# Reshaping a minibinder against a Kitasatospora acyl carrier protein

A phenylalanine on a helix near the end of the target chain offers its aromatic ring to an approaching binder, with a tyrosine and two arginines close by. The target is an acyl carrier protein from Kitasatospora, and the design facing it is a 93-residue minibinder. All structures and outcomes here are computed predictions, untested by experiment.

Target sequence: MSDRTAVATAPQTTEQIRGWLLDRVAHYLGRPSADLAGHLPLSGYGRESVYTFALCADIERVLRVPVHPTVIWNIDTVDGLAAYLGFRSARR

Starting binder: SKSFLEQLKEEEAAIKVQLKLLENLAKKSPDFVEIRDKFRKFKKAVDNSDSDAEVRKKLEASKKAVEKLEKKDPKKYPGLIKNIMDFLEDLMN

A model of the two together, with the target as the first chain:
């Protein structure tokens, strides 16, 4: 196999995880991902209870990192969550 | 390759996020105060570029504080304590 198309499509780097997270949050909110920014507080988009549990489920399914909802509620930004998950997923 | 301290310095953002989580938890419950205090000393040791041995010692103290809470009341925070412990174990490895 001379290319990597058979490798998982899951994001691997912190930057890939950041983009993936922005896309997931945009999806849950019904907004274009261009409306979101990784440095802004997650609470600033509103409706945190709507997406927190779905996001935890997606994180565990795609990144294989179990994340308790309290972690999401206490992380300020998508950038922060991406750094946290980049660290956790790299230890697999 | 990289020393333990060098590896931890690469994870500054993740360590900062974990400390913020523990700060918030300690504000809401005294159960997390010792854990937050030990982890805060660990992060300070990393920031000050203390020896690998000193940094490992402080990280182990953080882990012991988590184990103490788990032993005291093992069912009170089961998913959350596991998340905190997993993070600390990932730092050790």
């Amino acid at each position: 196999m001379s290319d990597r198309t058979a490798v998982a499509t899951a994001p691997q780097t912190t930057e890939q995880i950041r983009g993936w997270l922005l896309d997931r949050v945009a999806h849950y909110l019904g907004r274009p991902s261009a409306d979101l920014a990784g440095h802004l507080p997650l609470s600033g988009y509103g409706r945190e209870s709507v997406y927190t549990f779905a996001l935890c489920a997606d994180i565990e399914r795609v990144l294989r990192v179990p994340v308790h909802p309290t972690v999401i509620w206490n992380i300020d930004t998508v950038d922060g969550l991406a750094a946290y998950l980049g660290f956790r997923s790299a230890r697999r | 390759s990289k020393s333990f301290l060098e590896q931890l310095k690469e994870e500054e953002a993740a360590i900062k996020v974990q400390l913020k989580l523990l700060e918030n938890l300690a504000k809401k419950s005294p159960d997390f105060v010792e854990i937050r205090d030990k982890f805060r000393k660990f992060k300070k040791a990393v920031d000050n570029s203390d020896s690998d041995a000193e940094v490992r010692k402080k990280l182990e103290a953080s882990k012991k504080a988590v184990e103490k809470l788990e032993k005291k009341d093992p069912k009170k925070y089961p998913g959350l304590i596991k998340n905190i412990m997993d993070f600390l174990e990932d730092l050790m490895n």

The binder meets the target through its first and fourth helices. Both chains have a Phe87, so target residues are always marked as such, and all others belong to the binder. Each variant is built on, and compared with, the parent sequence, meaning the best design so far.

## Glu11 to Leu, Phe87 to Trp, Asp90 to Gly

Glu11 in the first helix and Asp90 in the fourth both touch target Phe87, and form salt bridges with target Arg91 and Arg88, respectively. Binder Phe87 lies against target Tyr84 and Phe87.

The variant scores below the parent sequence. Leu11 and Trp87 still reach the target's aromatic patch, but neither leucine nor glycine can pair with an arginine. Losing both salt bridges may contribute, as may glycine's tendency to loosen a helix.

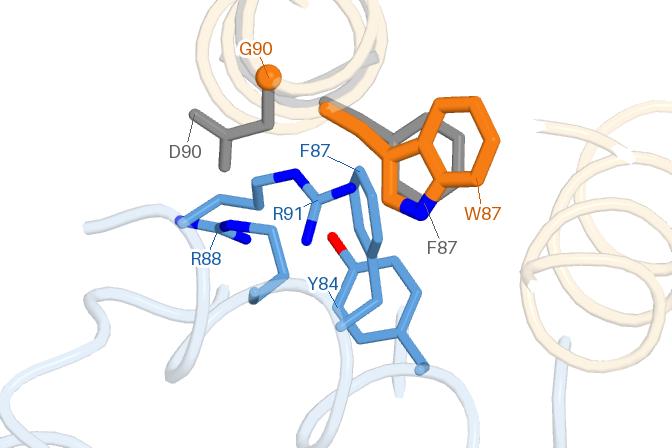
Phe87 to Trp and Asp90 to Gly, with old side chains gray, new ones orange, and target Tyr84, Phe87, Arg88 and Arg91 blue. Dashes in these pictures mark polar contacts in a single prediction; only those that persist from model to model count as bonds in the text.

## Gln18 to Met, Asp86 to Arg, Phe87 to Trp

Gln18 only grazes target Tyr84, and Asp86 just reaches target Arg88, while binder Phe87 sits on the aromatic patch.

Predicted binding is greatly reduced, and no reliable arrangement of the complex emerges. Arg86 could repel target Arg88, although its effect cannot be separated from the other replacements.

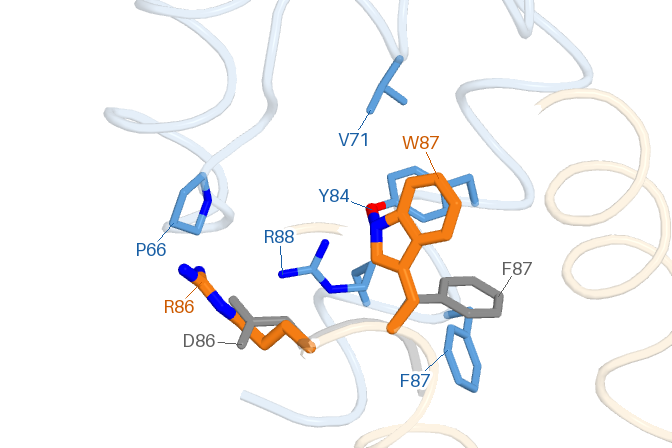
Phe87 to Trp and Asp86 to Arg, near target Tyr84, Phe87 and Arg88.

## Glu11 to Asn, Ser49 to Gly

Glu11 rests on target Phe87 and pairs with target Arg91. Ser49 lies in a loop with no lasting target contact.

This variant is a better predicted binder and becomes the parent sequence. Asn11 keeps the ring contact but gives up the salt bridge, Gly49 stays off the interface, and Val17 loses touch with target Tyr84. The contacts do not explain the gain, though a short, neutral amide may be easier to accommodate beside a ring than a charge.

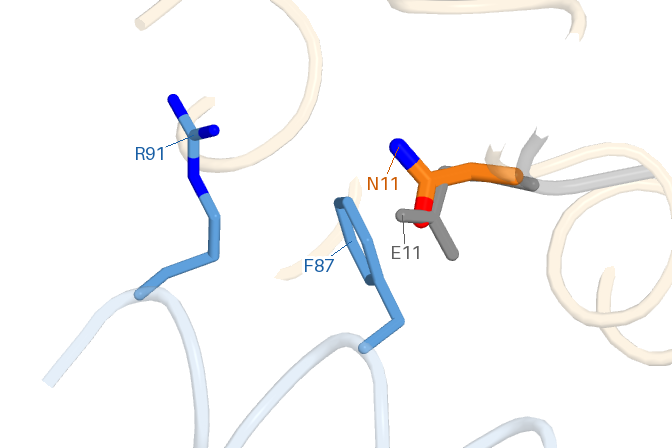
Glu11 to Asn, beside target Phe87 and Arg91.

## Val17 to Ala, Gln18 to Val, Asp47 to Glu

In the first helix, Val17 meets target Ile75 and Gly80, and Gln18 skims target Tyr84. Asp47, in the second helix, has no steady partner on the target.

Predicted binding is improved, and all three replacements enter the parent sequence. Ala17 keeps the same neighbours, Val18 settles against target Tyr84, and Lys20 now touches target Ile75 and hydrogen-bonds to its backbone. Alanine plausibly lets the helix approach more closely, while valine gives the tyrosine a nonpolar surface, but neither effect is isolated.

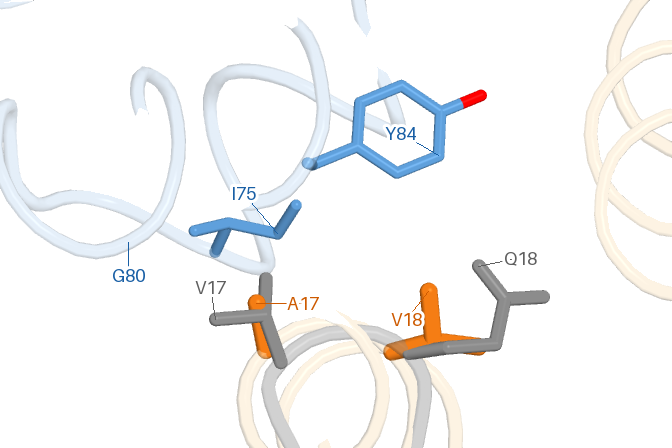
Val17 to Ala and Gln18 to Val, with target Ile75, Gly80 and Tyr84.

## Ala17 to Ile, Leu21 to Phe, Leu80 to Phe

Ala17 faces target Ile75 and Gly80, Leu21 covers target Val71 and Asn74, and Leu80 in the fourth helix contacts target His68 and Thr70.

The variant scores far below the parent sequence and cannot be placed with confidence. All three side chains grow, so crowding is a likely cause.

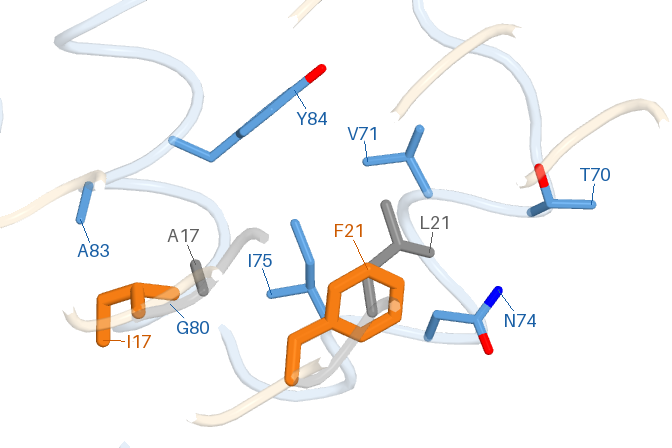
Leu21 to Phe and Ala17 to Ile, near target Val71, Asn74, Ile75 and Gly80.

## Ala17 to Val, Val18 to Phe, Gly79 to Asp

Ala17 sits over target Ile75 and Gly80, and Val18 against target Tyr84. Gly79, in a loop, brushes target His68.

The result is a poorer predicted binder. Each new residue keeps the old partners, but Lys20 loses its contact and hydrogen bond with target Ile75. This fits the idea that valine at position 17 holds the helix away from the target.

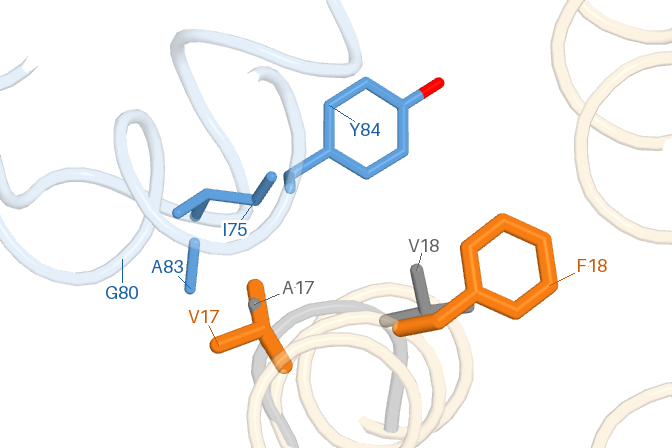
Ala17 to Val and Val18 to Phe, with target Ile75, Gly80, Ala83 and Tyr84.

## Ala13 to Pro, Asp86 to Asn

Ala13 in the first helix lightly touches target Ala83. In the current parent sequence, Asp86 forms a salt bridge with target Arg88.

Predicted binding is sharply reduced. Neutral Asn86 hardly reaches the arginine, and Leu80 slips off target His68. Proline lacks the backbone hydrogen that a helix uses for bonding, so distortion may compound the lost charge pair.

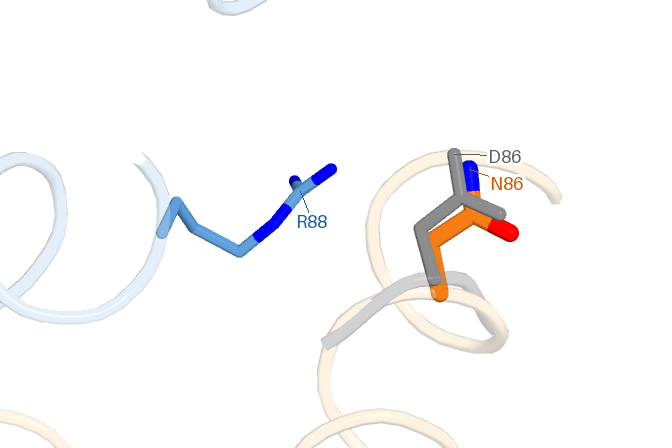
Asp86 to Asn, beside target Arg88.

## Ala14 to Ser, Leu21 to Val, Asn83 to Ile

Ala14 lies against target Phe87, and Leu21 against target Val71 and Asn74. From the fourth helix, Asn83 hydrogen-bonds to the backbone of target Pro66 and His68.

This is a much poorer predicted binder, with no dependable model of the complex. Isoleucine's side chain cannot make those hydrogen bonds, a plausible cause alongside a more polar position 14 and a shorter position 21.

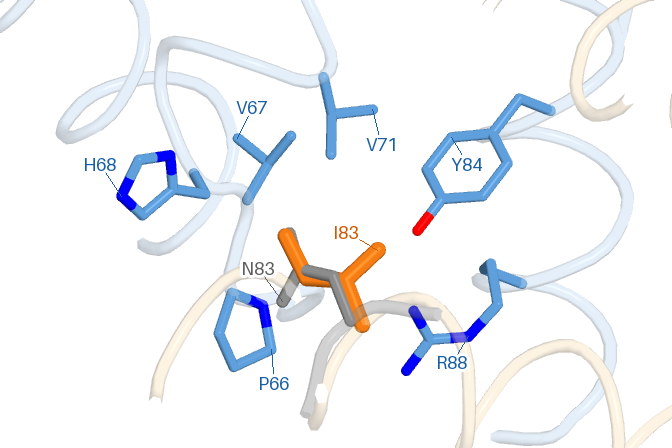
Asn83 to Ile, overlaid on the parent's pose, near target Pro66, Val67 and His68.

## Ala13 to Asn, Leu21 to Ala, Phe87 to Leu

Ala13 is at the fringe near target Ala83, and Leu21 spans target Val71 and Asn74. Binder Phe87 contacts target Tyr84, Phe87 and Arg88.

The variant scores well below the parent sequence, and its placement is uncertain. Trimming two hydrophobic side chains probably leaves gaps under both helices.

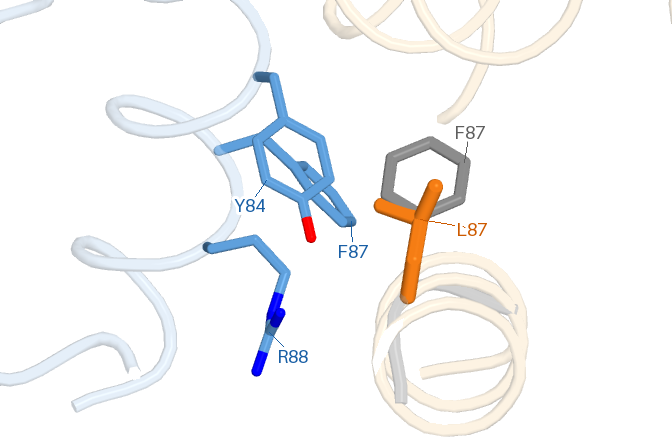
Phe87 to Leu, overlaid on the parent's pose, with target Tyr84, Phe87 and Arg88.

## Asn11 to Glu, Ala17 to Val, Val18 to Phe

Asn11 touches target Phe87, Ala17 target Ile75 and Gly80, and Val18 target Tyr84. The first two replacements restore starting residues.

Predicted binding is strongly reduced. Glu11 regains its salt bridge with target Arg91, yet Lys20 again lets go of target Ile75. The earlier variant with Val17 and Phe18 falls less far, which hints that Asn suits position 11 better than Glu, although that variant also differs at position 79. An extra salt bridge does not guarantee a better design.

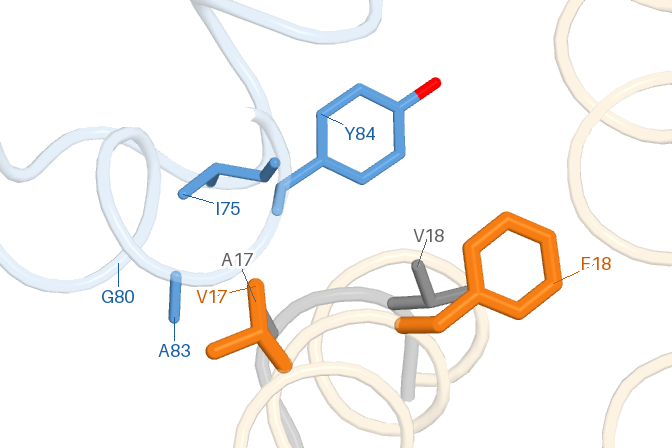
Ala17 to Val and Val18 to Phe, facing target Ile75, Gly80 and Tyr84.

## Ala13 to Glu, Ala17 to Val, Leu21 to Lys

Along the first helix, Ala13 grazes target Ala83, Ala17 meets target Ile75 and Gly80, and Leu21 meets target Val71 and Asn74.

A far poorer predicted binder results, without a trustworthy docked structure. Burying a charged lysine against target Val71 would be costly, and the added bulk at position 17 may also matter.

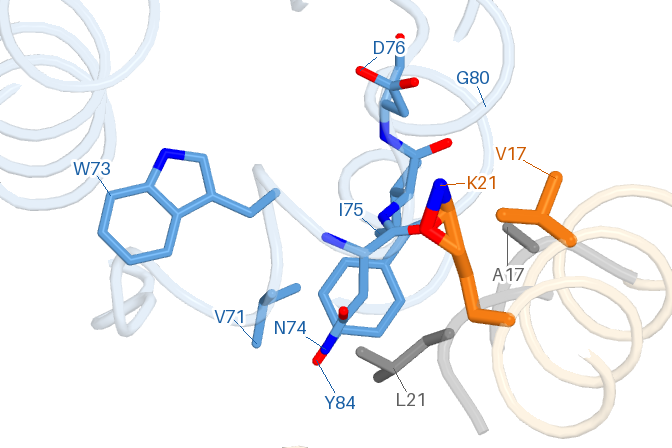
Leu21 to Lys and Ala17 to Val, near target Val71, Asn74, Ile75 and Gly80.

## Leu25 to Gln, Asp90 to Tyr

Leu25 makes only glancing contact with target Thr70 and Asn74. Asp90 lies against target Phe87 and Arg91 and pairs with target Arg88.

The variant scores far below the parent sequence, leaving its contacts unresolved. Tyrosine removes a negative charge beside two arginines and adds a large ring, either of which could hurt, and Gln25 may share the responsibility.

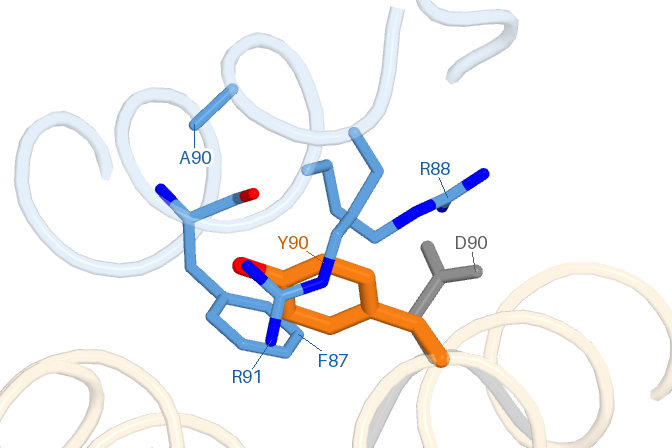
Asp90 to Tyr, overlaid on the parent's pose, with target Phe87, Arg88 and Arg91.

## Gly79 to Asn, Asn83 to Gln, Phe87 to Trp

Gly79 skims target His68, Asn83 bonds to the backbone of target Pro66 and His68, and binder Phe87 occupies the aromatic patch.

Predicted binding is much reduced. Gln83 keeps the bond to target His68 but loses the one to target Pro66. Trp87 retains its neighbours, while Ala14 leaves target Phe87 and Asp86 loses its salt bridge. The larger side chains may shift the helices out of position.

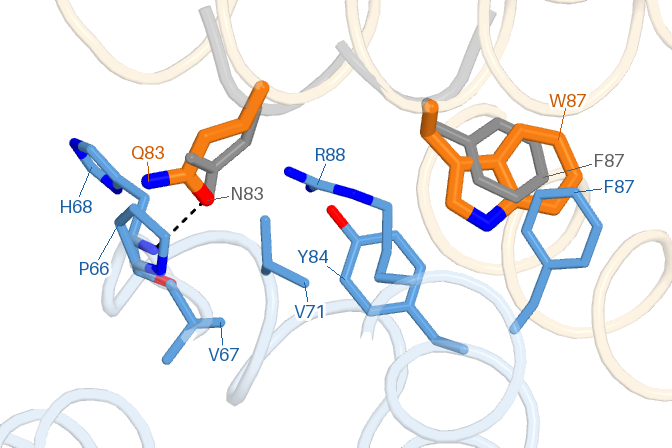
Asn83 to Gln and Phe87 to Trp, with target Pro66, His68, Tyr84 and Phe87.

## Ala14 to Lys, Lys28 to Phe

Ala14 presents its methyl group to target Phe87, and farther along the helix Lys28 hydrogen-bonds to target Asn74.

This variant is a much poorer predicted binder and finds no convincing position. A long, charged side chain probably fits badly at position 14, and a phenyl ring cannot supply the hydrogen bond at 28.

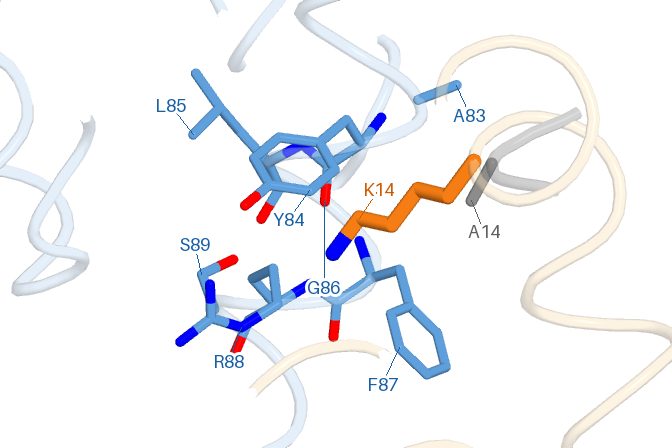
Ala14 to Lys, overlaid on the parent's pose, near target Ala83, Tyr84 and Phe87.

## Asn11 to Glu, Ala17 to Phe, Leu21 to Tyr

Asn11 borders target Phe87, while Ala17 and Leu21 together cover target Val71, Asn74, Ile75 and Gly80.

The combination scores far below the parent sequence, with no reliable complex. Two new rings likely need more room than this close approach allows.

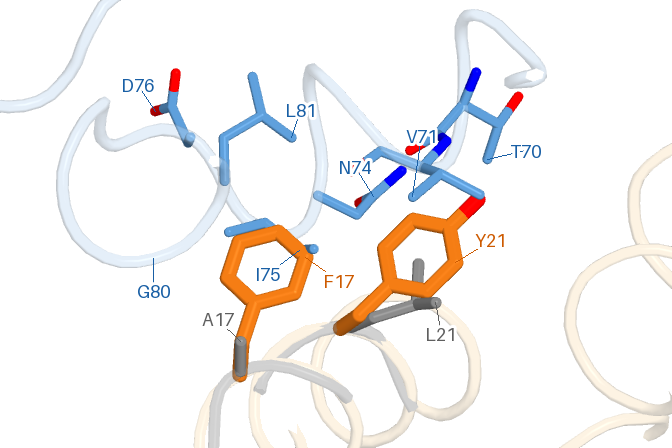
Ala17 to Phe and Leu21 to Tyr, overlaid on the parent's pose, with target Val71, Asn74, Ile75 and Gly80.

## Asp90 to Trp, Leu91 to Tyr

At the end of the fourth helix, Asp90 and Leu91 both touch target Phe87, and Asp90 also pairs with target Arg88.

Predicted binding is greatly reduced, and the binding geometry is undetermined. Added bulk and the missing negative charge are both reasonable explanations.

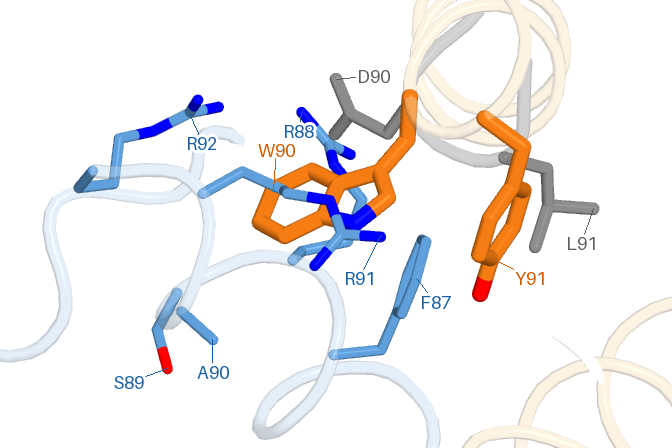
Asp90 to Trp and Leu91 to Tyr, overlaid on the parent's pose, near target Phe87, Arg88 and Arg91.

## Ala14 to Met, Leu21 to Thr, Asn83 to Phe

Ala14 adjoins target Phe87, Leu21 rests on target Val71 and Asn74, and Asn83 holds the target loop at Pro66 and His68.

The variant is a far poorer predicted binder that cannot be docked confidently. Likely causes include crowding at positions 14 and 83, lost hydrogen bonds, and less nonpolar surface at 21.

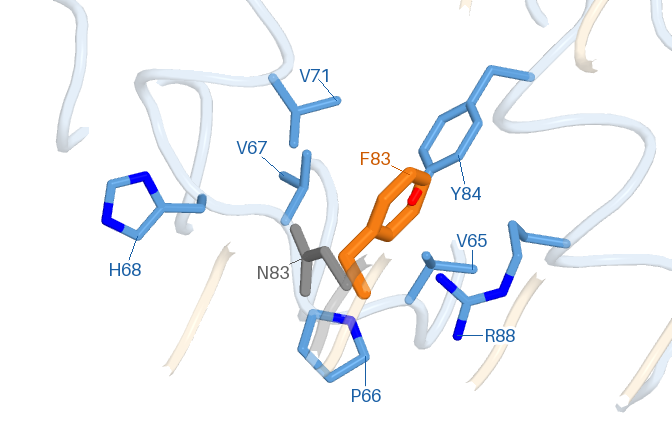
Asn83 to Phe, overlaid on the parent's pose, with target Pro66, Val67, His68 and Val71.

## Lys28 to His, Asn83 to Ala, Asp90 to Glu

Lys28 bonds to target Asn74, Asn83 to the target loop's backbone, and Asp90 pairs with target Arg88.

This variant scores well below the parent sequence. Glu90 preserves the salt bridge, but His28 has no steady contact, Ala83 makes no hydrogen bonds to the target, and Lys20 loses its bond to target Ile75. The missing hydrogen bonds seem the likeliest cause.

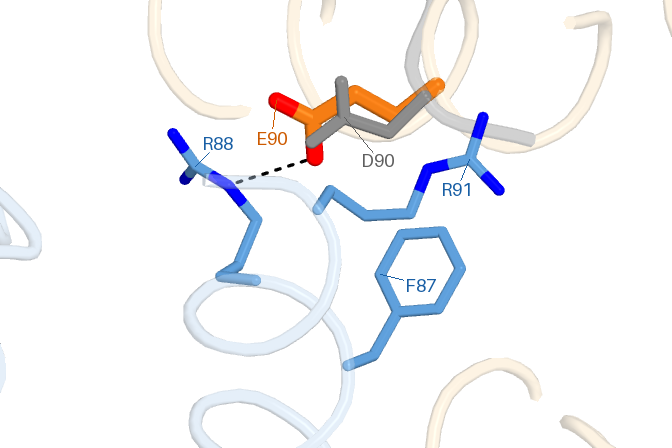
Asp90 to Glu, beside target Phe87, Arg88 and Arg91.

## What this target wants from a binder

The best design is the fourth variant, which carries Glu11 to Asn, Val17 to Ala, Gln18 to Val, Asp47 to Glu and Ser49 to Gly. It scores far above the starting binder, and its interface is confidently predicted.

Final binder: SKSFLEQLKENEAAIKAVLKLLENLAKKSPDFVEIRDKFRKFKKAVENGDSDAEVRKKLEASKKAVEKLEKKDPKKYPGLIKNIMDFLEDLMN

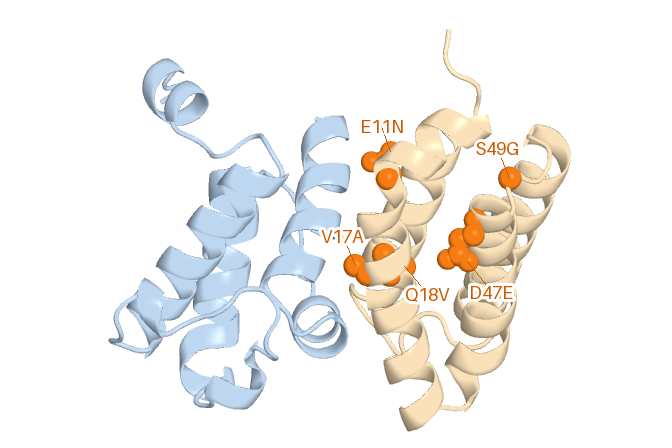
The whole final complex, with the target pale blue, the binder pale orange and side chains that differ from the start as orange spheres.

Because replacements come in groups, preferences at single positions remain inferences. Around target Tyr84 and Phe87, the predictions favor a snug, mostly nonpolar surface of binder Ala14, Val18, Phe87 and Leu91, edged by neutral Asn11. They favor a small Ala17 over target Ile75 and Gly80, with leucines at 21 and 80 against target Val71 and Thr70, respectively.

Polar contacts frame this surface. The favored design uses Asn83 to bond to the backbone of target Pro66 and His68, Lys20 to reach the backbone of target Ile75, and Asn24 and Lys28 to engage target Asn74. Acidic residues at 86 and 90 pair with target Arg88.

The predictions disfavor variants that enlarge positions 14 or 17, exchange Leu21, Asn83 or binder Phe87, put proline in the first helix, or remove the acids facing target Arg88. Overall, they favor a close fit with intact hydrogen bonds over larger side chains.